# Fitting a nanobody to a SnoaL-like domain

How does a binder cover a surface that is partly polar and partly greasy? At this site on a bacterial SnoaL-like domain-containing protein, a helical stretch carrying aspartate and asparagine lies beside strands rich in hydrophobic side chains. Burying the hydrophobic groups is generally favorable, but each polar group that loses its water needs a new hydrogen-bond partner. A nanobody has to meet both demands with one set of loops.

We look at that problem through a ranked series of mutants, each made from the best design so far and compared with it. All the structures and binding effects here are computed, and none has been measured.

Target sequence: MTTEQKIQEIEDQAAIRKLVDSYAYCADTRNAQGQMSLFTEDTRFEVYYDPKSDTPSQVITNREDLFPVFDNLNTYDSTMHFNGQNTVTIANDHATGITYCMAHHLTKEEGGQKFMVAAIRYDDQFVKQDGKWLFAERKLFVDWIENR

Starting nanobody: EVQLVESGGGLVQPGGSLRLSCAASGFTVSSRLMSWVRQAPGKGLEWIGRIQKSGYTLYNPSLKSLVTISRDNSKNTLYLQMNSLRAEDTATYYCARLKPFDFEVDTVDPKFYDYWGQGTTVTVSS

The two are predicted to dock like this:
Amino acid sequence: MTTEQKIQEIEDQAAIRKLVDSYAYCADTRNAQGQMSLFTEDTRFEVYYDPKSDTPSQVITNREDLFPVFDNLNTYDSTMHFNGQNTVTIANDHATGITYCMAHHLTKEEGGQKFMVAAIRYDDQFVKQDGKWLFAERKLFVDWIENR
Amino acid sequence: EVQLVESGGGLVQPGGSLRLSCAASGFTVSSRLMSWVRQAPGKGLEWIGRIQKSGYTLYNPSLKSLVTISRDNSKNTLYLQMNSLRAEDTATYYCARLKPFDFEVDTVDPKFYDYWGQGTTVTVSS
């Protein structure tokens, strides 16, 4: 492995971590358009409300249909998608990764506020297109929800 | 104090058009996710579509070309425009408000809604 190959690996790892964190940032700043743009045009996005199920609860199979999914966060007054452990394996212009996230949601209503935390695991497929890493597939597992 | 009142139902001929209204009180209609749902005689509930706080609309793929959801915030009212009506569109039509903490927003399961209207009946017959 050449020095140039080692540097490229480091840059790719950093770029993928930045991509994963950009998803959370776009979500928490209500930038649904920006969040959608992190995905490939023909991406696949799956949501599992039962992490033990072989069948996803929601499936989206192109980038433009992600907008309403991400726009739905406007239901909450505040959110914080706090990313934790991130493990990525890179092979050329493809990568796979697992990311843990504690997603905090606050809603202010008459009579007080409601608080919800979703314990999320992401199982991701990444592709590098024109020098830029994108989500080719994201599986979102809701491992549990805590309501207060 | 939250109420949803549908109106505009009635008898319409095949191929016709109809606009249903859902007058909301006790909350601001633009502050919540709102769905239209229908129930044909002897059938289960069928999700028609929803409008999000941003104004973005989503539709049941099988109905997408036939329906349009809109709202008039000055009247606190949700609308369902239906075109090219067929006998199979005969149903009771409901507007419903989604709960704020639910991830499953493309469903007819009543547990995901906190308020329903009484419904308005549309009959498509020649």

Residues are numbered sequentially along each chain, without an antibody numbering scheme.

In the starting model, the binder's CDR2 loop lies along the helical stretch, where its Q52 and S54 both hydrogen-bond to target D71. From CDR3, binder F101 rests against target Y76, T107 and K114, while binder F103 meets target Y49, M116 and I145.

## The polar patch from target N74 to D77

Q: What does K53→A do, trimming a long, charged CDR2 side chain to a methyl group?

A: Computed binding goes up sharply, and this mutant becomes the best design so far. Binder K53 lies against target N74 and hydrogen-bonds to its backbone. Alanine gives up the bond but still touches N74, and the nanobody shifts its position. Binder L33 now reaches target N72, binder P100 meets target Y76, and the backbone of binder F101 hydrogen-bonds to target N72.

Lysine is costly to immobilize and to strip of water, and its length may have held the loops away from a better fit. One hydrogen bond can be worth trading for that fit.

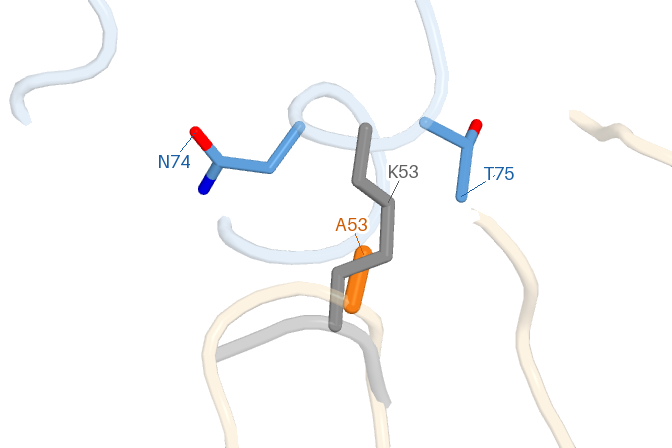
K53→A beside target N74 and T75, with the old side chain in gray, the new one in orange and target residues in blue. Each close-up shows one of several predicted models, with close polar atoms joined by dashes; only those that persist from model to model count as bonds in the text.

Q: With A53 in place, how does S31→R in CDR1 fare?

A: Predicted binding is essentially unchanged, so the mutation is not carried forward. Binder S31 only grazes target T75, whereas arginine extends to form a salt bridge with target D77 and a hydrogen bond to the backbone of target K108. Meanwhile, binder P100 leaves target Y76, and binder D102 loses both its contact with target L73 and its hydrogen bond to target H81. The gains in CDR1 appear to be offset by the losses in CDR3.

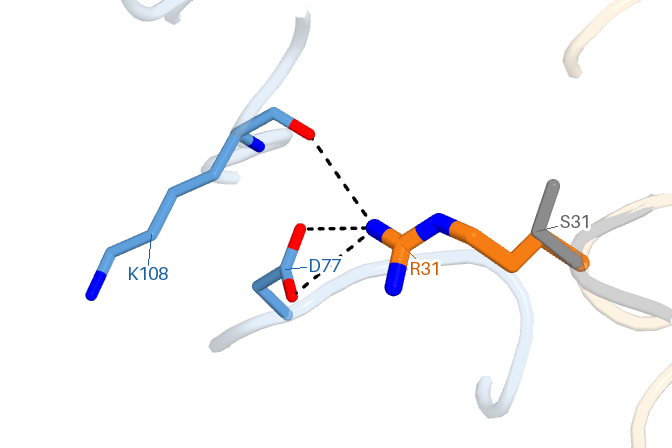
S31→R with target D77 and K108.

## The helix face and the loops around it

Q: What happens when Y56→F removes a hydroxyl from CDR2?

A: The modelled interface deteriorates badly, and Y56 stays. Both rings lie against target F67 and P68, so the local contacts do not explain the drop. The differences appear in CDR3, where binder F101 no longer presses against target N72 and binder D102 loses a hydrogen bond to target H105. The effect may be indirect, though why so small a change should travel so far is unclear.

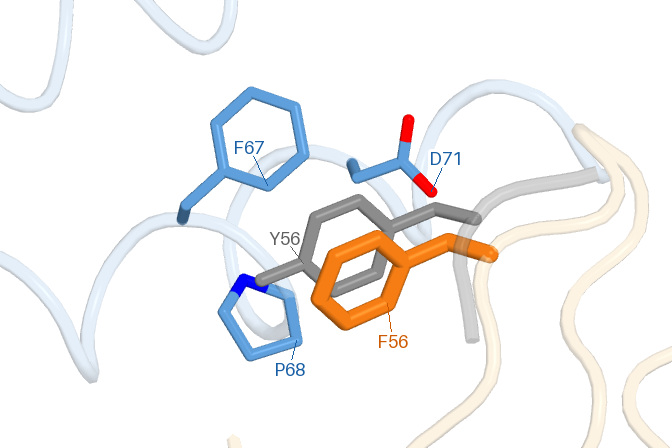
Y56→F with target F67, P68 and D71.

Q: Q52→N keeps an amide in CDR2 and shortens its side chain by one carbon. What follows?

A: This mutant is far less likely to bind, by the model, and is set aside. Binder Q52 rests against target P68 while hydrogen-bonding to that residue's backbone and to target D71. With asparagine, the nanobody cannot be placed reliably, so there are no new contacts to inspect. Hydrogen bonds are sensitive to distance and angle, and the shorter side chain probably cannot serve both partners.

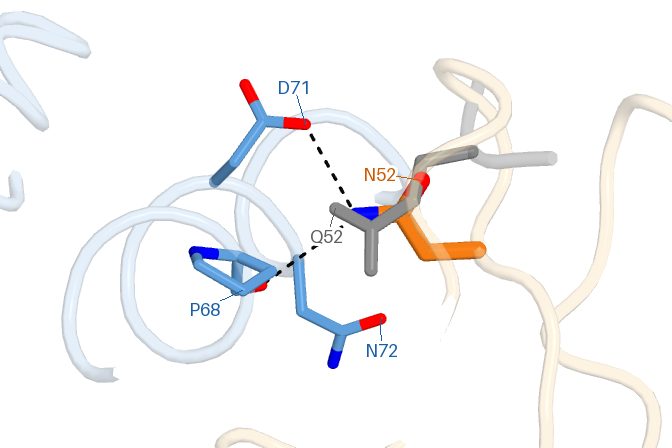
Q52→N with target P68, D71 and N72.

Q: Over in CDR3, what is the effect of P110→A?

A: The mutation is predicted to weaken binding, so the proline is retained. Neither residue at binder position 110 makes a lasting contact with the target, yet other contacts in the loop change. Binder F103 gains a backbone hydrogen bond to target Y49 but parts from target V47. Binder F101 loses its packing against target N72, as does binder D102 against target L73. Proline restricts the backbone, and it may help shape CDR3 from outside the interface.

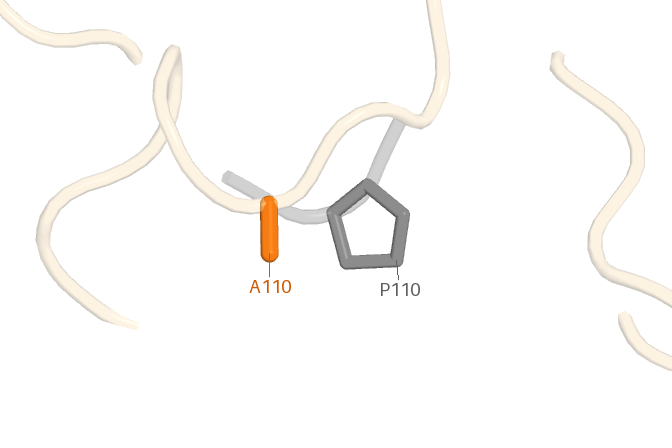
P110→A, with no target residue near enough to be drawn.

Q: How does the helix face respond to S54→L, which swaps a small polar CDR2 residue for a hydrophobic one?

A: Computed binding falls steeply, and serine stays. The hydroxyl of binder S54 hydrogen-bonds to target D71, whereas the leucine mutant has no trustworthy docked arrangement. Leucine's side chain cannot donate that bond, and it would plausibly crowd a carboxylate that needs either water or a polar partner.

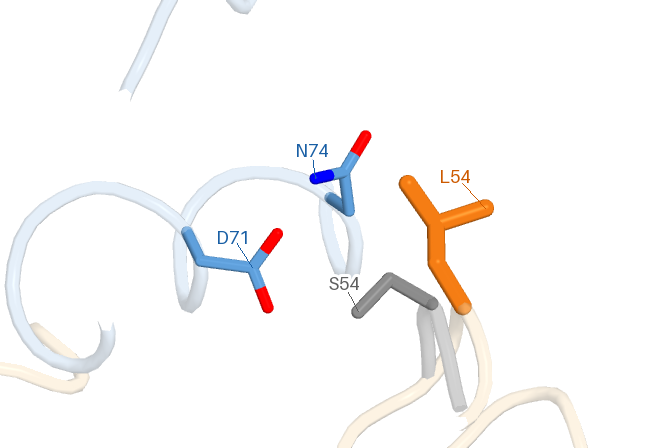
S54→L with target D71 and N74.

Q: What about L33→Y, which puts an aromatic ring in CDR1?

A: By the model, binding becomes much less likely, and the mutation is dropped. Binder L33 nestles against target N72 and T75. With tyrosine there, the prediction does not settle on a convincing complex. The longer, more rigid side chain may simply not fit the space that leucine occupies.

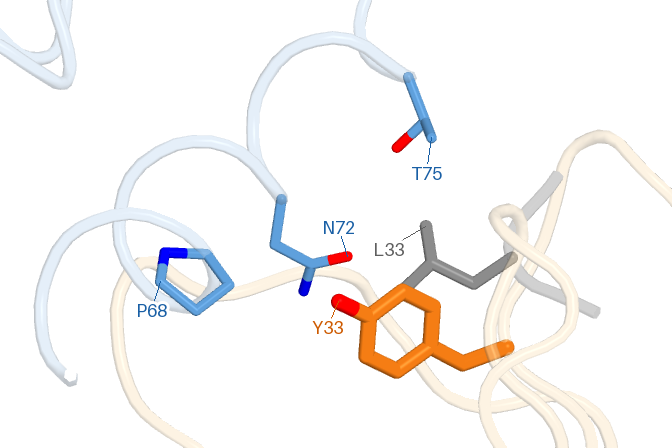
L33→Y with target P68, N72 and T75.

Q: What does S54→E do, bringing a negative charge into CDR2?

A: It is predicted to weaken binding greatly, leaving the best design so far unchanged. The serine that bonds to target D71 is gone, and no dependable binding geometry emerges. Glutamate would set one carboxylate beside another, so repulsion is a reasonable suspect. Since neutral leucine also fares poorly, however, the simpler inference is that this position needs a small hydrogen-bond donor.

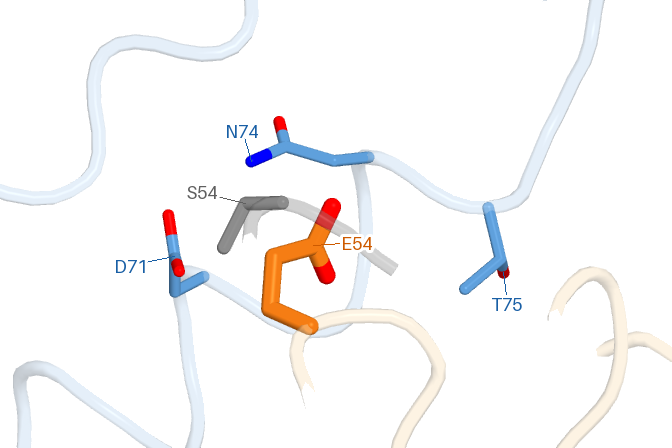
S54→E with target D71, N74 and T75.

## CDR3 between helix and strands

Q: D102→N turns a CDR3 carboxylate into an amide of nearly the same size. How does it compare?

A: The modelled interface improves, and the best design so far now carries K53→A/D102→N. Binder D102 sits against target L73 and H105 and hydrogen-bonds to target H81 and H105. Asparagine leaves those partners and instead uses its backbone to bond to target N72.

The nanobody also repositions. Binder Q52 gains a hydrogen bond to target N72, binder A53 reaches target T75, and binder S54 touches target N74. In exchange, binder F101 lets go of target N72, and binder P100 draws back from target Y76. Removing the charge may lower the cost of burying this loop, but with so much moving, no single contact can take the credit.

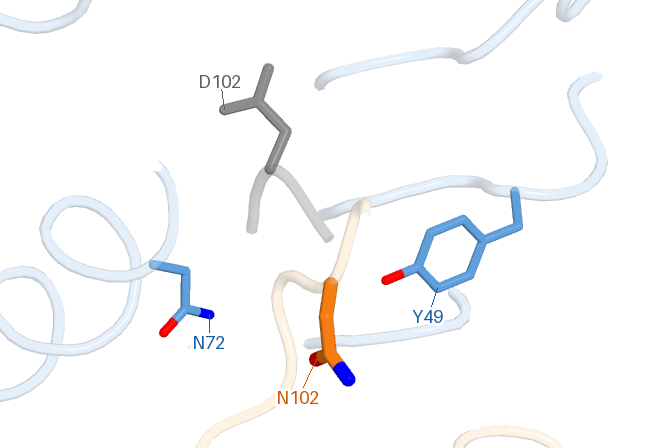
D102→N with target Y49 and N72.

Q: Next door, what comes of F101→K?

A: Computed binding goes down a long way, so phenylalanine is kept. In the current pose, binder F101 sits among target H105, M116, A118, V142 and I145, with its backbone hydrogen-bonded to target Y76. Lysine merely brushes target N72, T75 and Y76. The binder shifts, and although its N102 picks up target H105, its L33 loses target N72 and its A53 loses target N74 and T75. The largely hydrophobic strand surface probably offers a charged amine too little in return for shedding water.

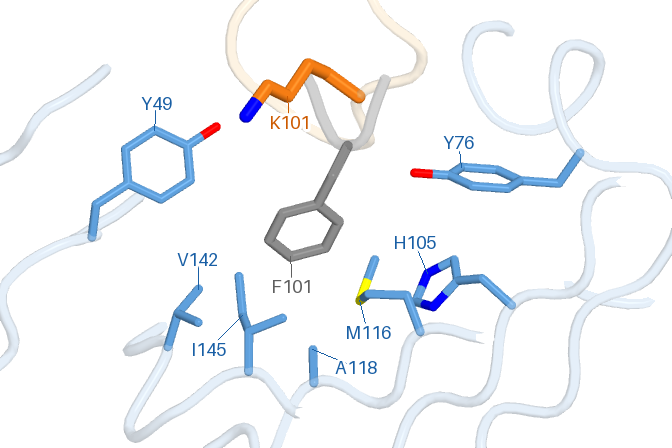
F101→K with target Y49, Y76, H105, M116, A118, V142 and I145.

Q: What changes with N102→G, which takes away the side chain altogether?

A: The model makes this mutant much less likely to bind, and N102 remains. Glycine preserves the backbone hydrogen bond to target N72, and binder P100 even gains a backbone bond to target Y76. But binder Q52 loses its bond to target N72, binder S54 leaves target N74, and binder F101 leaves target H105. Glycine's flexibility may loosen the loop, which would explain why a side chain matters even where the contact runs through the backbone.

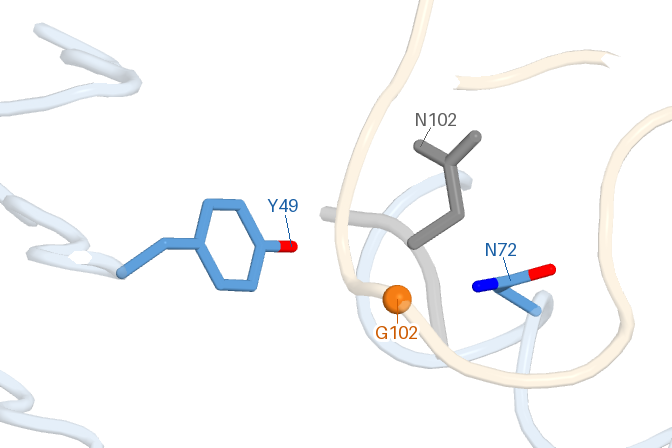
N102→G with target Y49 and N72.

## CDR2 along the helix

Q: How does S54→H fare, with a polar ring in place of the hydroxyl?

A: The modelled interface deteriorates severely, and the mutation is not kept. Binder S54 now touches target N74 as well as bonding to target D71, while the histidine mutant's placement is too uncertain to interpret. Histidine can donate a hydrogen bond, so that ability alone seems insufficient. Leucine, glutamate and histidine differ in chemistry but are all larger than serine, which points to limited room.

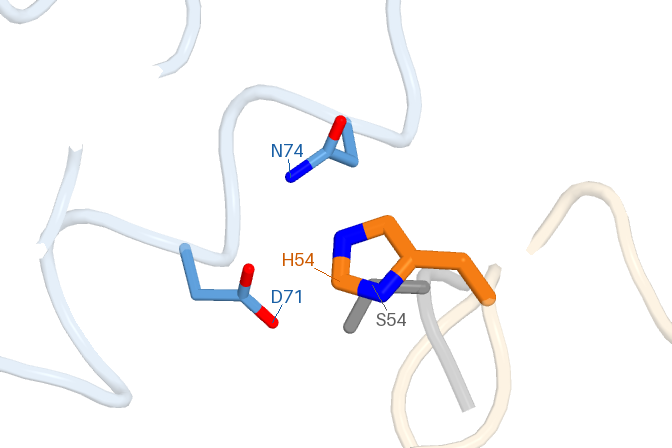
S54→H with target D71 and N74.

Q: What does Y56→L do, exchanging an aromatic side chain for a branched aliphatic one?

A: Computed binding holds about level, and the best design so far keeps its tyrosine. Leucine covers target F67 and P68, as tyrosine does. Elsewhere, binder P100 regains target Y76, while binder Q52 loses its packing against target P68.

This result cautions against reading Y56→F as proof that the hydroxyl is essential, because leucine lacks one too. The two mutants also differ at binder position 102, so we cannot separate side-chain shape from background.

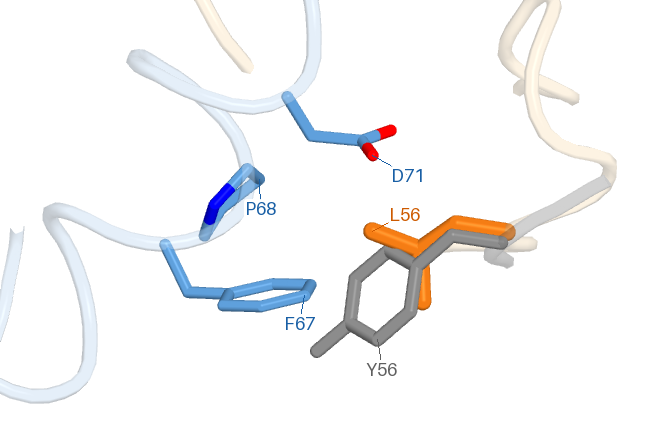
Y56→L with target F67, P68 and D71.

## The edge near target T107 and K108

Q: What is the result of P100→L in CDR3?

A: Binding is predicted to weaken, and proline stays. Binder P100 makes only glancing contact with target Y76, whereas leucine reaches target T107. That addition comes with losses: the hydrogen bond from binder Q52 to target N72, the contact of binder S54 with target N74, and that of binder F103 with target V69. As at binder position 110, proline's hold on the backbone may be what counts.

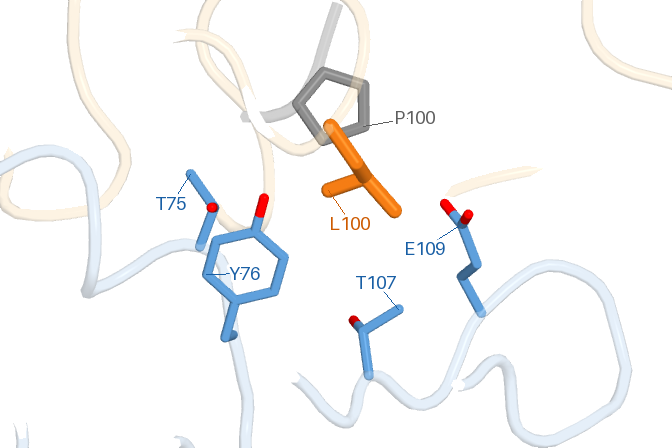
P100→L with target T75, Y76, T107 and E109.

Q: How does S31→R behave in the design carrying K53→A/D102→N?

A: Here it is predicted to strengthen binding, and it is carried forward. As before, a faint contact with target T75 gives way to a salt bridge with target D77 and a hydrogen bond to the backbone of target K108. This time binder P100 settles against target Y76, and binder N102 adds a hydrogen bond to target N72. Binder S54 loses touch with target N74, as does binder E104 with target Q58.

The only sequence difference from the earlier arginine mutant is D102→N. That mutation apparently allows a pose in which CDR1 and CDR3 can make their contacts together, so a neutral result is worth revisiting after a binder shifts.

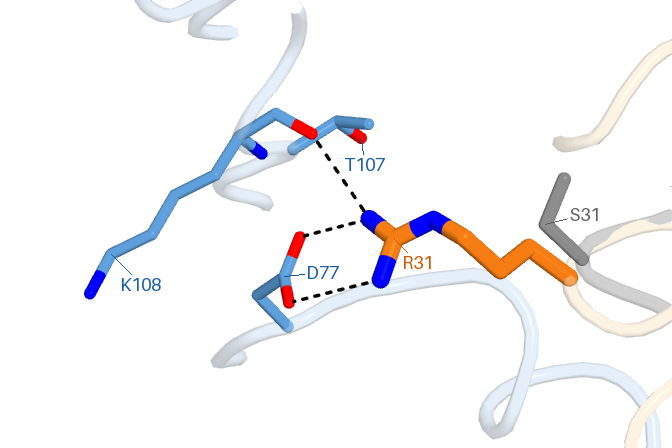
S31→R with target D77, T107 and K108.

## The whole interface

The best design overall is S31→R/K53→A/D102→N. By the model it is far more likely to bind than the starting nanobody, and its interface is predicted with confidence.

Final sequence: EVQLVESGGGLVQPGGSLRLSCAASGFTVSRRLMSWVRQAPGKGLEWIGRIQASGYTLYNPSLKSLVTISRDNSKNTLYLQMNSLRAEDTATYYCARLKPFNFEVDTVDPKFYDYWGQGTTVTVSS

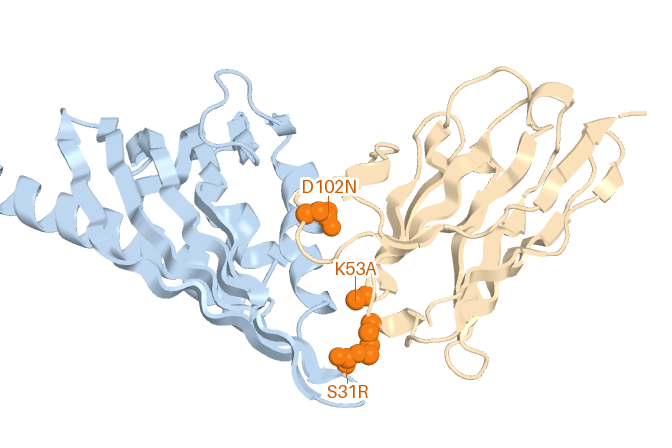
The final complex, with the target in pale blue, the binder in pale orange and the side chains that differ from the start as orange spheres.

Along the target's helix, the predictions favor closely fitted polar groups. Binder Q52 hydrogen-bonds to target D71, N72 and the backbone of P68, while the small binder S54 also bonds to target D71. Nonpolar contacts surround them: binder A53 against target N74 and T75, binder L33 against target N72 and T75, and binder Y56 and L58 around target P68. Leucine does about as well as tyrosine at binder position 56.

On the strands, the favored design buries aromatic rings. Binder F101 covers the patch around target M116, V142 and I145, and binder F103, which no mutant tests, lies against target V47, Y49, V69 and L140. Between them, the model prefers neutral asparagine at binder position 102, with prolines at 100 and 110. In that setting, it also favors binder R31 reaching target D77.

The predictions argue against lysine at binder positions 53 and 101, extra bulk at 33 and 54, a shorter amide at 52, glycine at 102 and, in the one background tried, phenylalanine at 56. Overall, they favor a compact CDR2 on the helix, a well-shaped hydrophobic CDR3 on the strands and a positive charge placed where it has an acidic partner.